The target was a copper-binding protein from Pseudomonadota.

Target sequence: MTFLARTLLAAWLAVSFAASSHAQATQTSASADEAMSSGEVRKIDRSAGKLTIKHGPLRNLGMGGMTMAFRVQDPAMLDAVQVGDRIRFVAEQPNGQLTVTRIEKQN

Starting antibody Fv, with the heavy chain (HC) and light chain (LC) each numbered sequentially: VH: QVQLQQSGAELMNPGASVKISCKSTGYSITDADIEWVKQRPGHGLEWMGEINPEVNKANHNEKFKGKAIFTADASSNTAYMELSSLTSEDSAVYYCARTVNTPTEFDNYWGQGTLVTVSA VL: DVLMTQTPLSLPVSLGDQASISCRSSQTLEYKNGPINLEWYLQKPGQSPKLLIYKASNRYSGVPDRVSGSGSGTDFTLKISRVEAEDLGVYYCFQRSFLLSTFGGGTKLEIK

A model of the two together, with the target as the first chain:
């Protein structure tokens, strides 16, 4: 994942954005990987469908590091992590609410 | 109200290890991370890293990986830092601190510091 | 790591003067939609550091209004409008915008 991510980004970007409706979005793969943020799971609220994450910068959302609660896009994400896990994730606001749309455990 | 009480000064031989404590009163130590800060005499502050006391997981400044070990014991409401293979470069005051940083709250408390002196 | 550079290293003043201390980060701390996670601390001899300013410009409880923080991007300033004896000591800026945090090198505010 770590070293191959740069190589995959370049290849995928070239295919996805062949000069199309650029509109600030240059290449989906590179943008998606640059939207990945780092954090640590602080709380899991299964009844509310939320994760509390102590995170670094959320560059795609223009936010600095802090501890915040996020909804999860897929409830299965709550089962993929434990309190204390270090994670890489994407947060978005598809409906105006902070939502984790991708999550993966770091080793 | 909230206090972080650190253990007393230590005079140590080169090559030894030392473990210093940071006891929380007024708040459960598991409610926030505990940070550790080094200050050599006549020098500035260096952030060493932090521990999540609930799960005993640490984040280190790279400089202090392999030098410092952070642990916590929720039952005694105490965080610990152990320094190994002591040299004169480890002679410093070491602080623990507690910081809460959320969208709605910012709080910050420091221990009084623990002087570690490593004999030459 | 994010490098935090303070200037000057020493700032001699007379009581009643305005003091201005600069802190520059090697990476932007400013984000479009959130606070700037920059703090200022004062350390007096023999004491632990004490928080003065958090999130670049917010005064912590008990800090007099003659002390203020400002700045954007990579450049931040702490100002004291009229220096009093209780303001003397070493000032540190500190960033916590990333998972690894960093102090500046310190600025000693002292009497001429």
């Amino acid at each position: 994942m770590t070293f191959l991510a740069r190589t995959l980004l370049a290849a995928w970007l070239a295919v996805s954005f062949a000069a199309s409706s650029h509109a600030q979005a240059t290449q989906t793969s590179a943008s998606a990987d640059e939207a990945m943020s780092s954090g640590e799971v602080r709380k899991i609220d299964r009844s509310a469908g939320k994760l509390t994450i102590k995170h670094g910068p959320l560059r795609n959302l223009g936010m600095g590091g802090m501890t915040m609660a996020f909804r999860v896009q897929d409830p299965a994400m709550l089962d993929a992590v434990q309190v204390g896990d270090r994670i890489r994730f994407v947060a978005e606001q598809p409906n105006g609410q902070l939502t984790v749309t991708r999550i993966e455990k770091q080793n | 109200q909230v206090q972080l009480q650190q253990s007393g000064a230590e005079l140590m031989n080169p090559g030894a290890s030392v473990k210093i404590s940071c006891k929380s009163t007024g708040y459960s130590i598991t409610d926030a991370d505990i940070e550790w800060v080094k200050q050599r005499p006549g020098h500035g502050l260096e952030w060493m890293g932090e521990i999540n006391p609930e799960v005993n997981k640490a984040n280190h400044n790279e400089k202090f990986k392999g030098k410092a070990i952070f642990t916590a014991d929720a039952s005694s409401n105490t965080a610990y830092m152990e320094l190994s293979s002591l040299t004169s470069e480890d002679s410093a005051v070491y602080y623990c601190a507690r910081t809460v940083n959320t969208p709605t709250e910012f709080d910050n408390y420091w221990g009084q510091g623990t002087l570690v002196t490593v004999s030459a | 790591d994010v490098l935090m550079t303070q200037t000057p290293l020493s700032l001699p003043v007379s009581l009643g003067d305005q003091a201005s201390i600069s802190c520059r980060s090697s990476q932007t701390l400013e984000y479009k939609n959130g606070p700037i996670n920059l703090e200022w601390y004062l350390q007096k001899p023999g004491q632990s550091p004490k928080l003065l300013i958090y999130k670049a410009s917010n005064r912590y409880s008990g800090v007099p209004d003659r002390v203020s923080g400002s700045g954007s991007g990579t450049d931040f300033t702490l100002k004291i409008s009229r220096v009093e004896a209780e303001d003397l000591g070493v000032y540190y800026c500190f960033q916590r915008s990333f998972l690894l945090s960093t102090f500046g090198g310190g600025t000693k505010l002292e009497i001429k």

Every structure and binding outcome described here was computed rather than measured.

## Candidate 1

I'd call HC E50D neutral for predicted binding. Glutamate and the shorter aspartate both formed a salt bridge with target K54, suggesting that charge mattered more than reach. The starting design remained the incumbent.

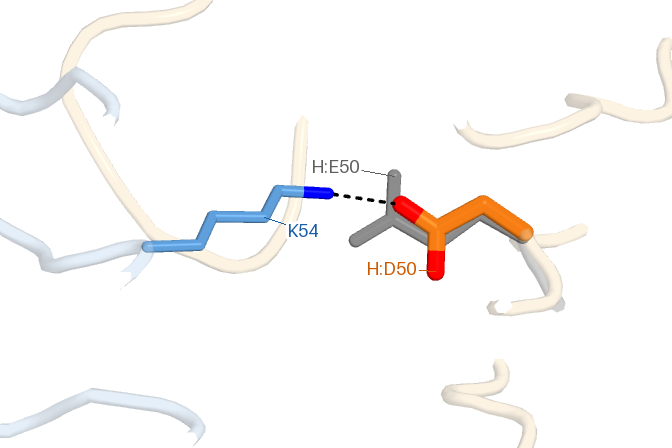
HC E50D beside target K54, with the old side chain gray, the new one orange and target residues blue. Only one of the repeated predictions is pictured each time, with dashes for its possible hydrogen bonds; a bond that most other predictions lack is treated as absent in the text.

## Candidate 2

The variant with HC N108S, LC G34S and LC F98L was predicted to bind far more tightly than the incumbent. In CDR-L3, phenylalanine had rested on target P57, whereas leucine settled against S38, K54, H55 and G56, perhaps fitting where a rigid ring could not. LC S34 added packing on target M63 and a hydrogen bond to the G64 backbone. HC 108 made no stable contact either way. All three mutations were carried forward, their contributions unresolved.

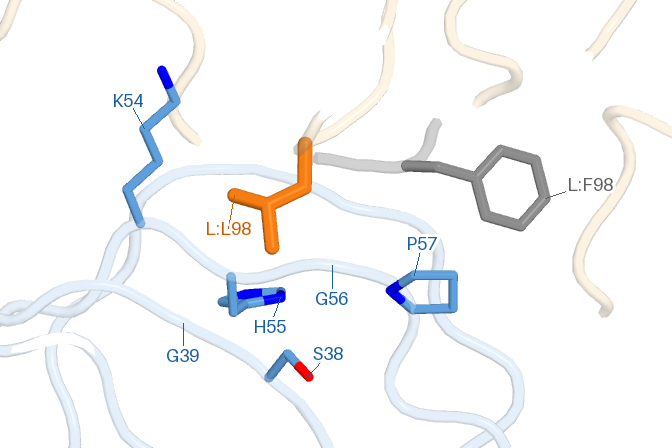
LC F98L with target S38, G39 and K54 through P57.

## Candidate 3

Predicted affinity increased following LC L99D. This CDR-L3 leucine had no lasting target contact in the incumbent. Aspartate formed a salt bridge with target R86, and neighboring LC L98 also packed against that arginine. The new charge pair probably explained the gain, and the mutation was kept.

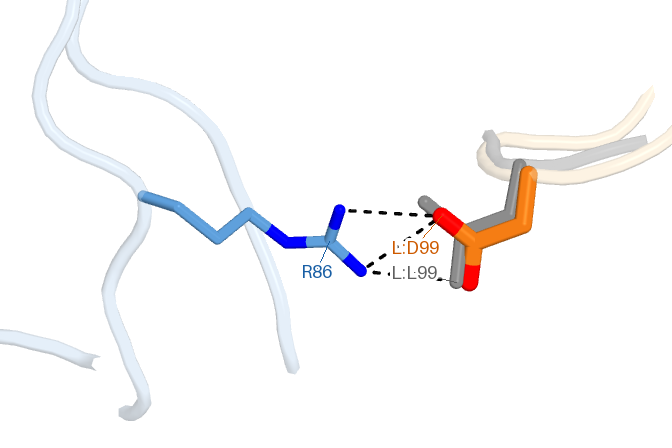
LC L99D near target R86, with the old binder overlaid on the new pose.

## Candidate 4

I'd call HC V100W, N101K and E105V a heavy loser for predicted binding. In CDR-H3, HC N101 had packed on target M66 and made a backbone hydrogen bond with T67. Lysine held neither contact, and the other two positions stayed unengaged. The pose shifted, and HC P103 lost target M66 and M68, suggesting a disturbed loop.

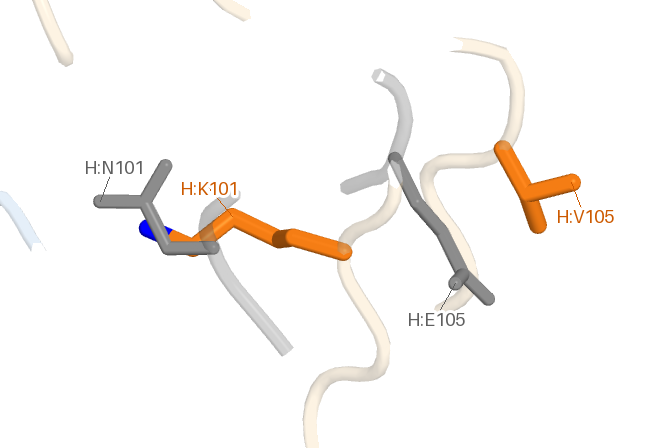
HC N101K and E105V, with the old binder overlaid on the new pose and no target residue close enough to draw.

## Candidate 5

The complex with LC Y31L and S34G was modelled as tighter than the incumbent's. In CDR-L1, leucine retained tyrosine's contacts with target P57, G62 and M63 but exchanged G64 for R59. Restoring glycine removed the serine's contacts, and LC K32 and N33 lost hydrogen bonds to the target backbone.

In return, LC E30 engaged target P57 and R59, and HC N101 hydrogen-bonded to the target G65 backbone. The loop seemed to have found a better seat, and both mutations were adopted.

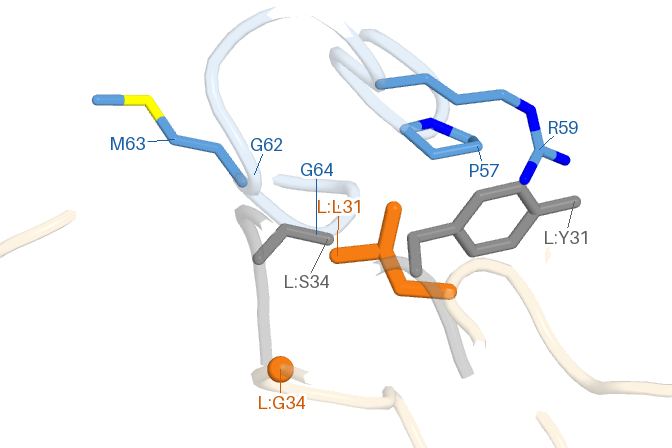
LC Y31L and S34G with target P57, R59 and G62 through G64, the old binder overlaid on the new pose.

## Candidate 6

Following LC E30A, L31V and L98Y, computed affinity fell sharply. Alanine lost glutamate's contacts with target P57, R59 and G65, the shorter valine only grazed the target, and tyrosine kept none of leucine's packing. The pose moved, and LC D99 parted from target R86. With three contact positions changed, no single mutation could be blamed.

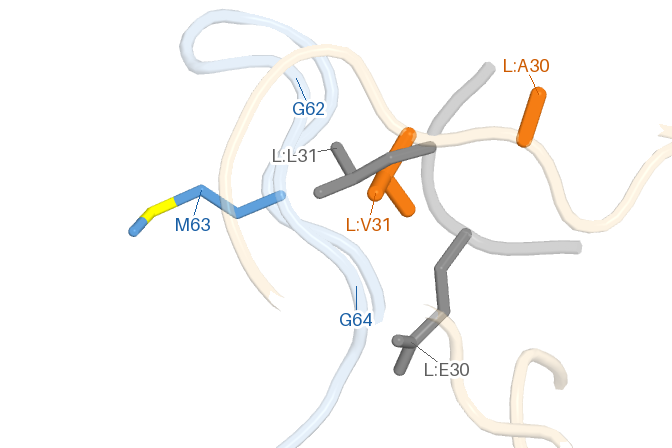
LC L31V and E30A with target G62 through G64, the old binder overlaid on the new pose.

## Candidate 7

I'd call HC T30Q with LC N37H a major loser for predicted binding. HC 30 went from brushing target R42 to no stable contact. Histidine preserved asparagine's hydrogen bond to the target G65 backbone and added packing on G64 and G65, but LC E30 disengaged. The bulkier ring may have displaced CDR-L1.

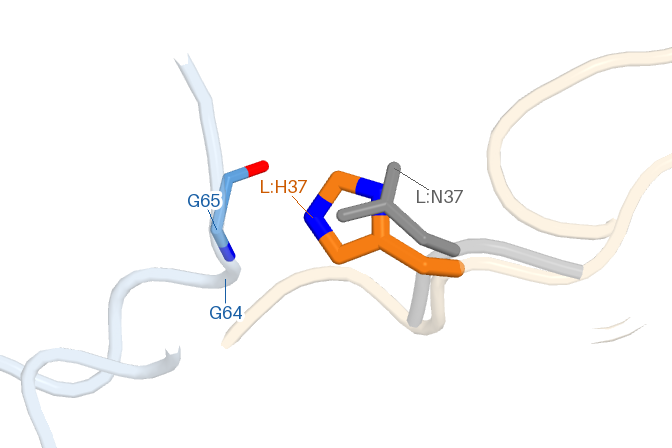
LC N37H beside target G64 and G65.

## Candidate 8

The variant with HC E50P, HC P103G and LC L98F was predicted to bind far less tightly. Proline gave up the salt bridge to target K54, glycine lost most packing on M66 and M68, and phenylalanine returned to P57, leaving leucine's broader patch. LC E30 also let go. Any of these losses could have contributed.

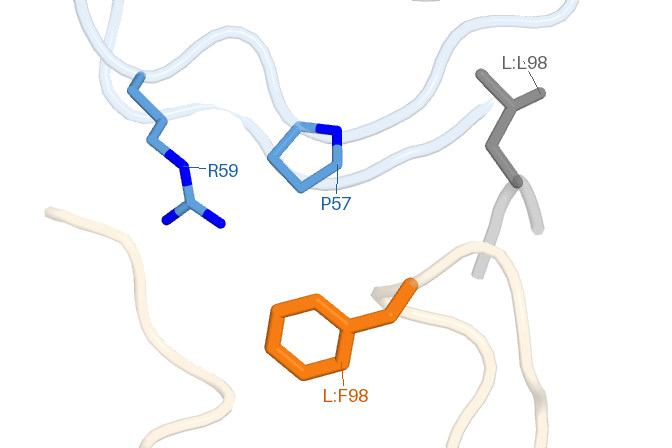
LC L98F with target P57 and R59, the old binder overlaid on the new pose.

## Candidate 9

Expected affinity dropped steeply following HC V55F and LC L31M. In CDR-H2, phenylalanine extended valine's packing on target V83 to G84. Methionine touched target G64 instead of R59, as the original tyrosine had, and LC E30 lost its contacts. That CDR-L1 rearrangement may have been costly, although neither mutation was tested alone.

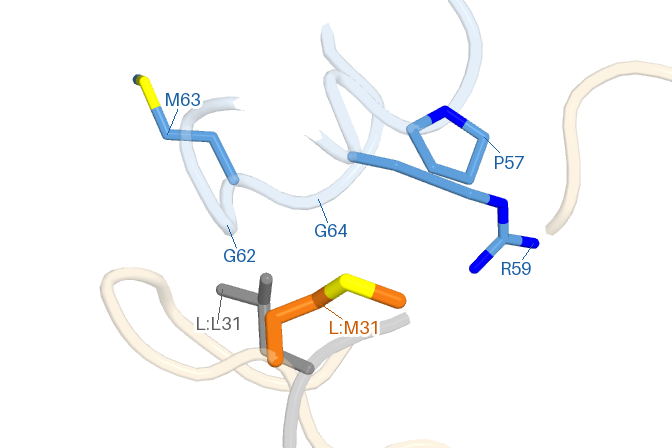
LC L31M with target P57, R59 and G62 through G64, the old binder overlaid on the new pose.

## Candidate 10

I'd call HC D33G a loser by a wide margin for predicted binding. This CDR-H1 aspartate had formed salt bridges with target R42 and K54, despite lying near the like-charged E40. Glycine only skimmed R42, the pose shifted, and LC E30 detached. The aspartate appeared to be an anchor.

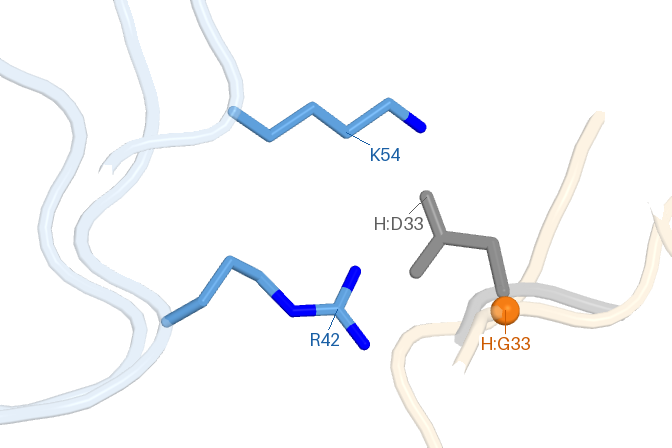
HC D33G with target R42 and K54.

## Candidate 11

The HC P103F complex was predicted to be less tight than the incumbent's. Both residues packed on target M66 and M68, so local contacts did not explain the decline. Proline's rigidity may have helped position the binder, since CDR-L1 now traded LC E30's contacts for hydrogen bonds to the target L61 and G62 backbone.

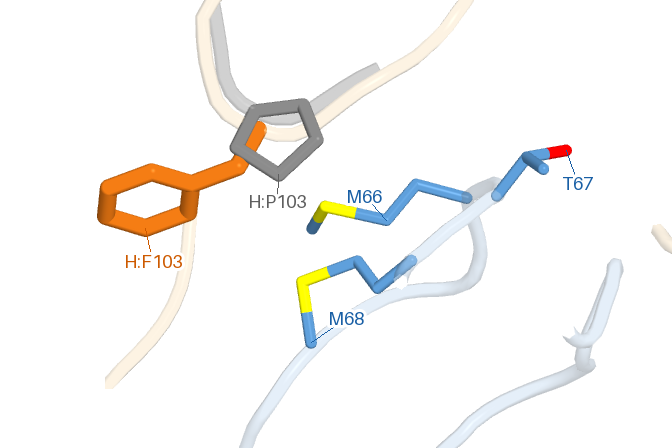
HC P103F with target M66, T67 and M68.

## Candidate 12

Following HC T30L, HC T102V and LC L98Y, predicted affinity decreased greatly. No reliable pose emerged, so new contacts could not be read. The threonines had touched the target only lightly, whereas LC L98 had packed extensively, making tyrosine a plausible but unproven cause.

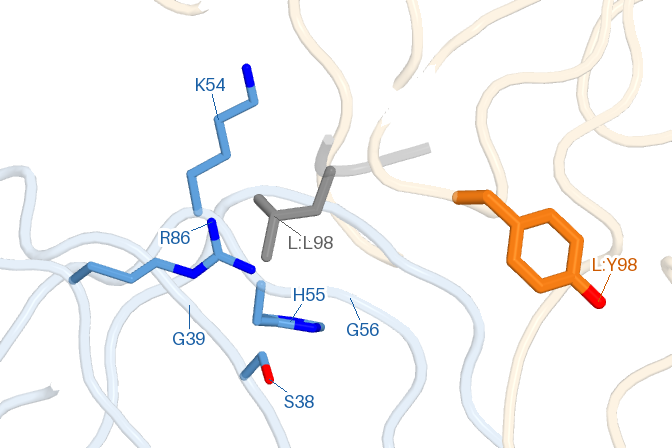
LC L98Y overlaid on the earlier pose, with target S38, G39, K54 through G56 and R86.

## Candidate 13

I'd call HC D33S a loser for predicted binding. Serine replaced the salt bridges to target R42 and K54 with hydrogen bonds, and LC E30 again came away. The setback was smaller than with glycine, suggesting that a neutral polar group only partly substituted for the charge.

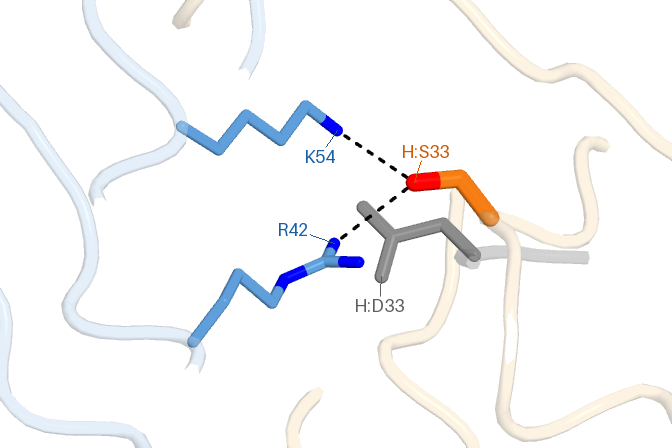
HC D33S with target R42 and K54.

## Candidate 14

The variant with HC A32R, E50D and N101G was computed to bind much more weakly, and its pose was too uncertain to interpret. HC E50D had been neutral alone in the starting design, which pointed toward the other mutations. Arginine might have repelled nearby target R42, and glycine might have loosened CDR-H3's hold on target G65 through T67.

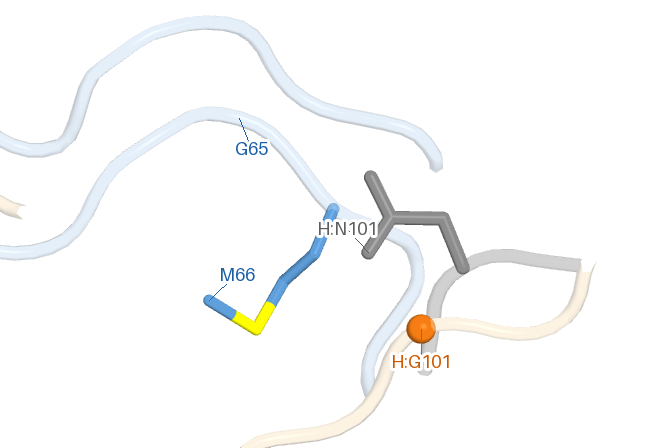
HC N101G with target G65 and M66.

## Candidate 15

Modelled affinity declined following HC P103R, LC L31E and LC L98M. Arginine kept target M68 but lost M66. Glutamate formed a salt bridge with target R59 but surrendered leucine's packing on P57, G62 and M63, while methionine covered much the same patch as LC L98. LC E30 disengaged too. The new charge pair apparently did not offset these losses.

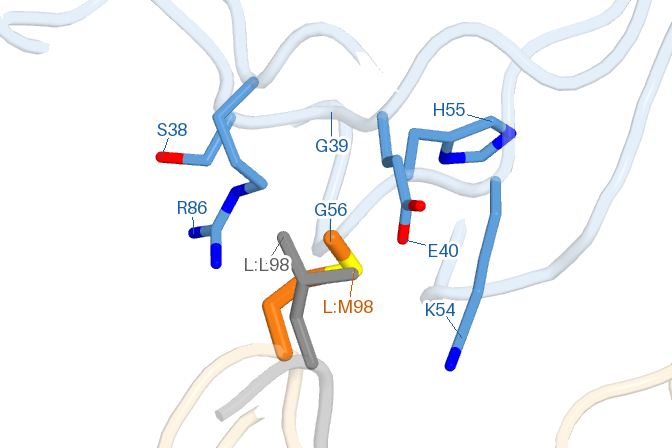
LC L98M with target S38 through E40, K54 through G56 and R86.

## What the predictions favored

Candidate 5 was best overall, with a confidently modelled interface and far better predicted binding than the start. It carried HC N108S and LC Y31L, F98L and L99D, with LC 34 back to glycine.

Final sequences: VH: QVQLQQSGAELMNPGASVKISCKSTGYSITDADIEWVKQRPGHGLEWMGEINPEVNKANHNEKFKGKAIFTADASSNTAYMELSSLTSEDSAVYYCARTVNTPTEFDSYWGQGTLVTVSA VL: DVLMTQTPLSLPVSLGDQASISCRSSQTLELKNGPINLEWYLQKPGQSPKLLIYKASNRYSGVPDRVSGSGSGTDFTLKISRVEAEDLGVYYCFQRSLDLSTFGGGTKLEIK

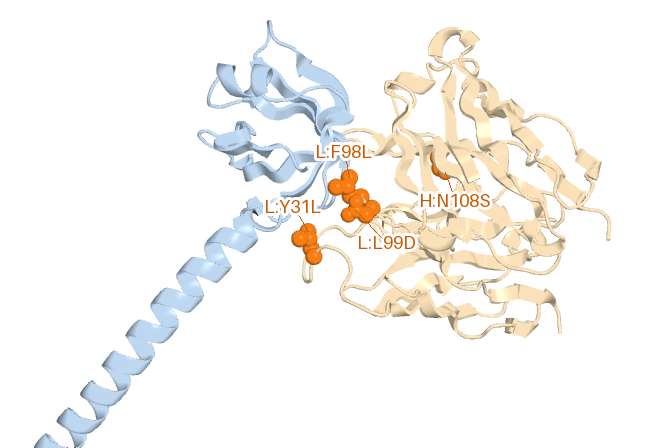
The final complex, with the target pale blue, the binder pale orange and side chains differing from the start as orange spheres.

The predictions favored acidic side chains facing the target's basic strand residues: aspartate at HC 33 for R42 and K54, either acid at HC 50 for K54, and aspartate at LC 99 for R86. In CDR-H2, HC N52, V55 and K57 supplied supporting contacts with target E40, V83 and G84.

For packing, they favored proline at HC 103 against target M66 and M68, leucine at LC 31 on the P57 to M63 stretch, and leucine at LC 98 between S38, K54 and R86, although neither leucine was tested in isolation. Asparagines at HC 101 and LC 37 suited the target backbone around G65.

They disfavored removing the charge at HC 33, aromatic rings at HC 103 and probably LC 98, and changes that dislodged LC E30, a recurring feature of variants predicted to bind more weakly.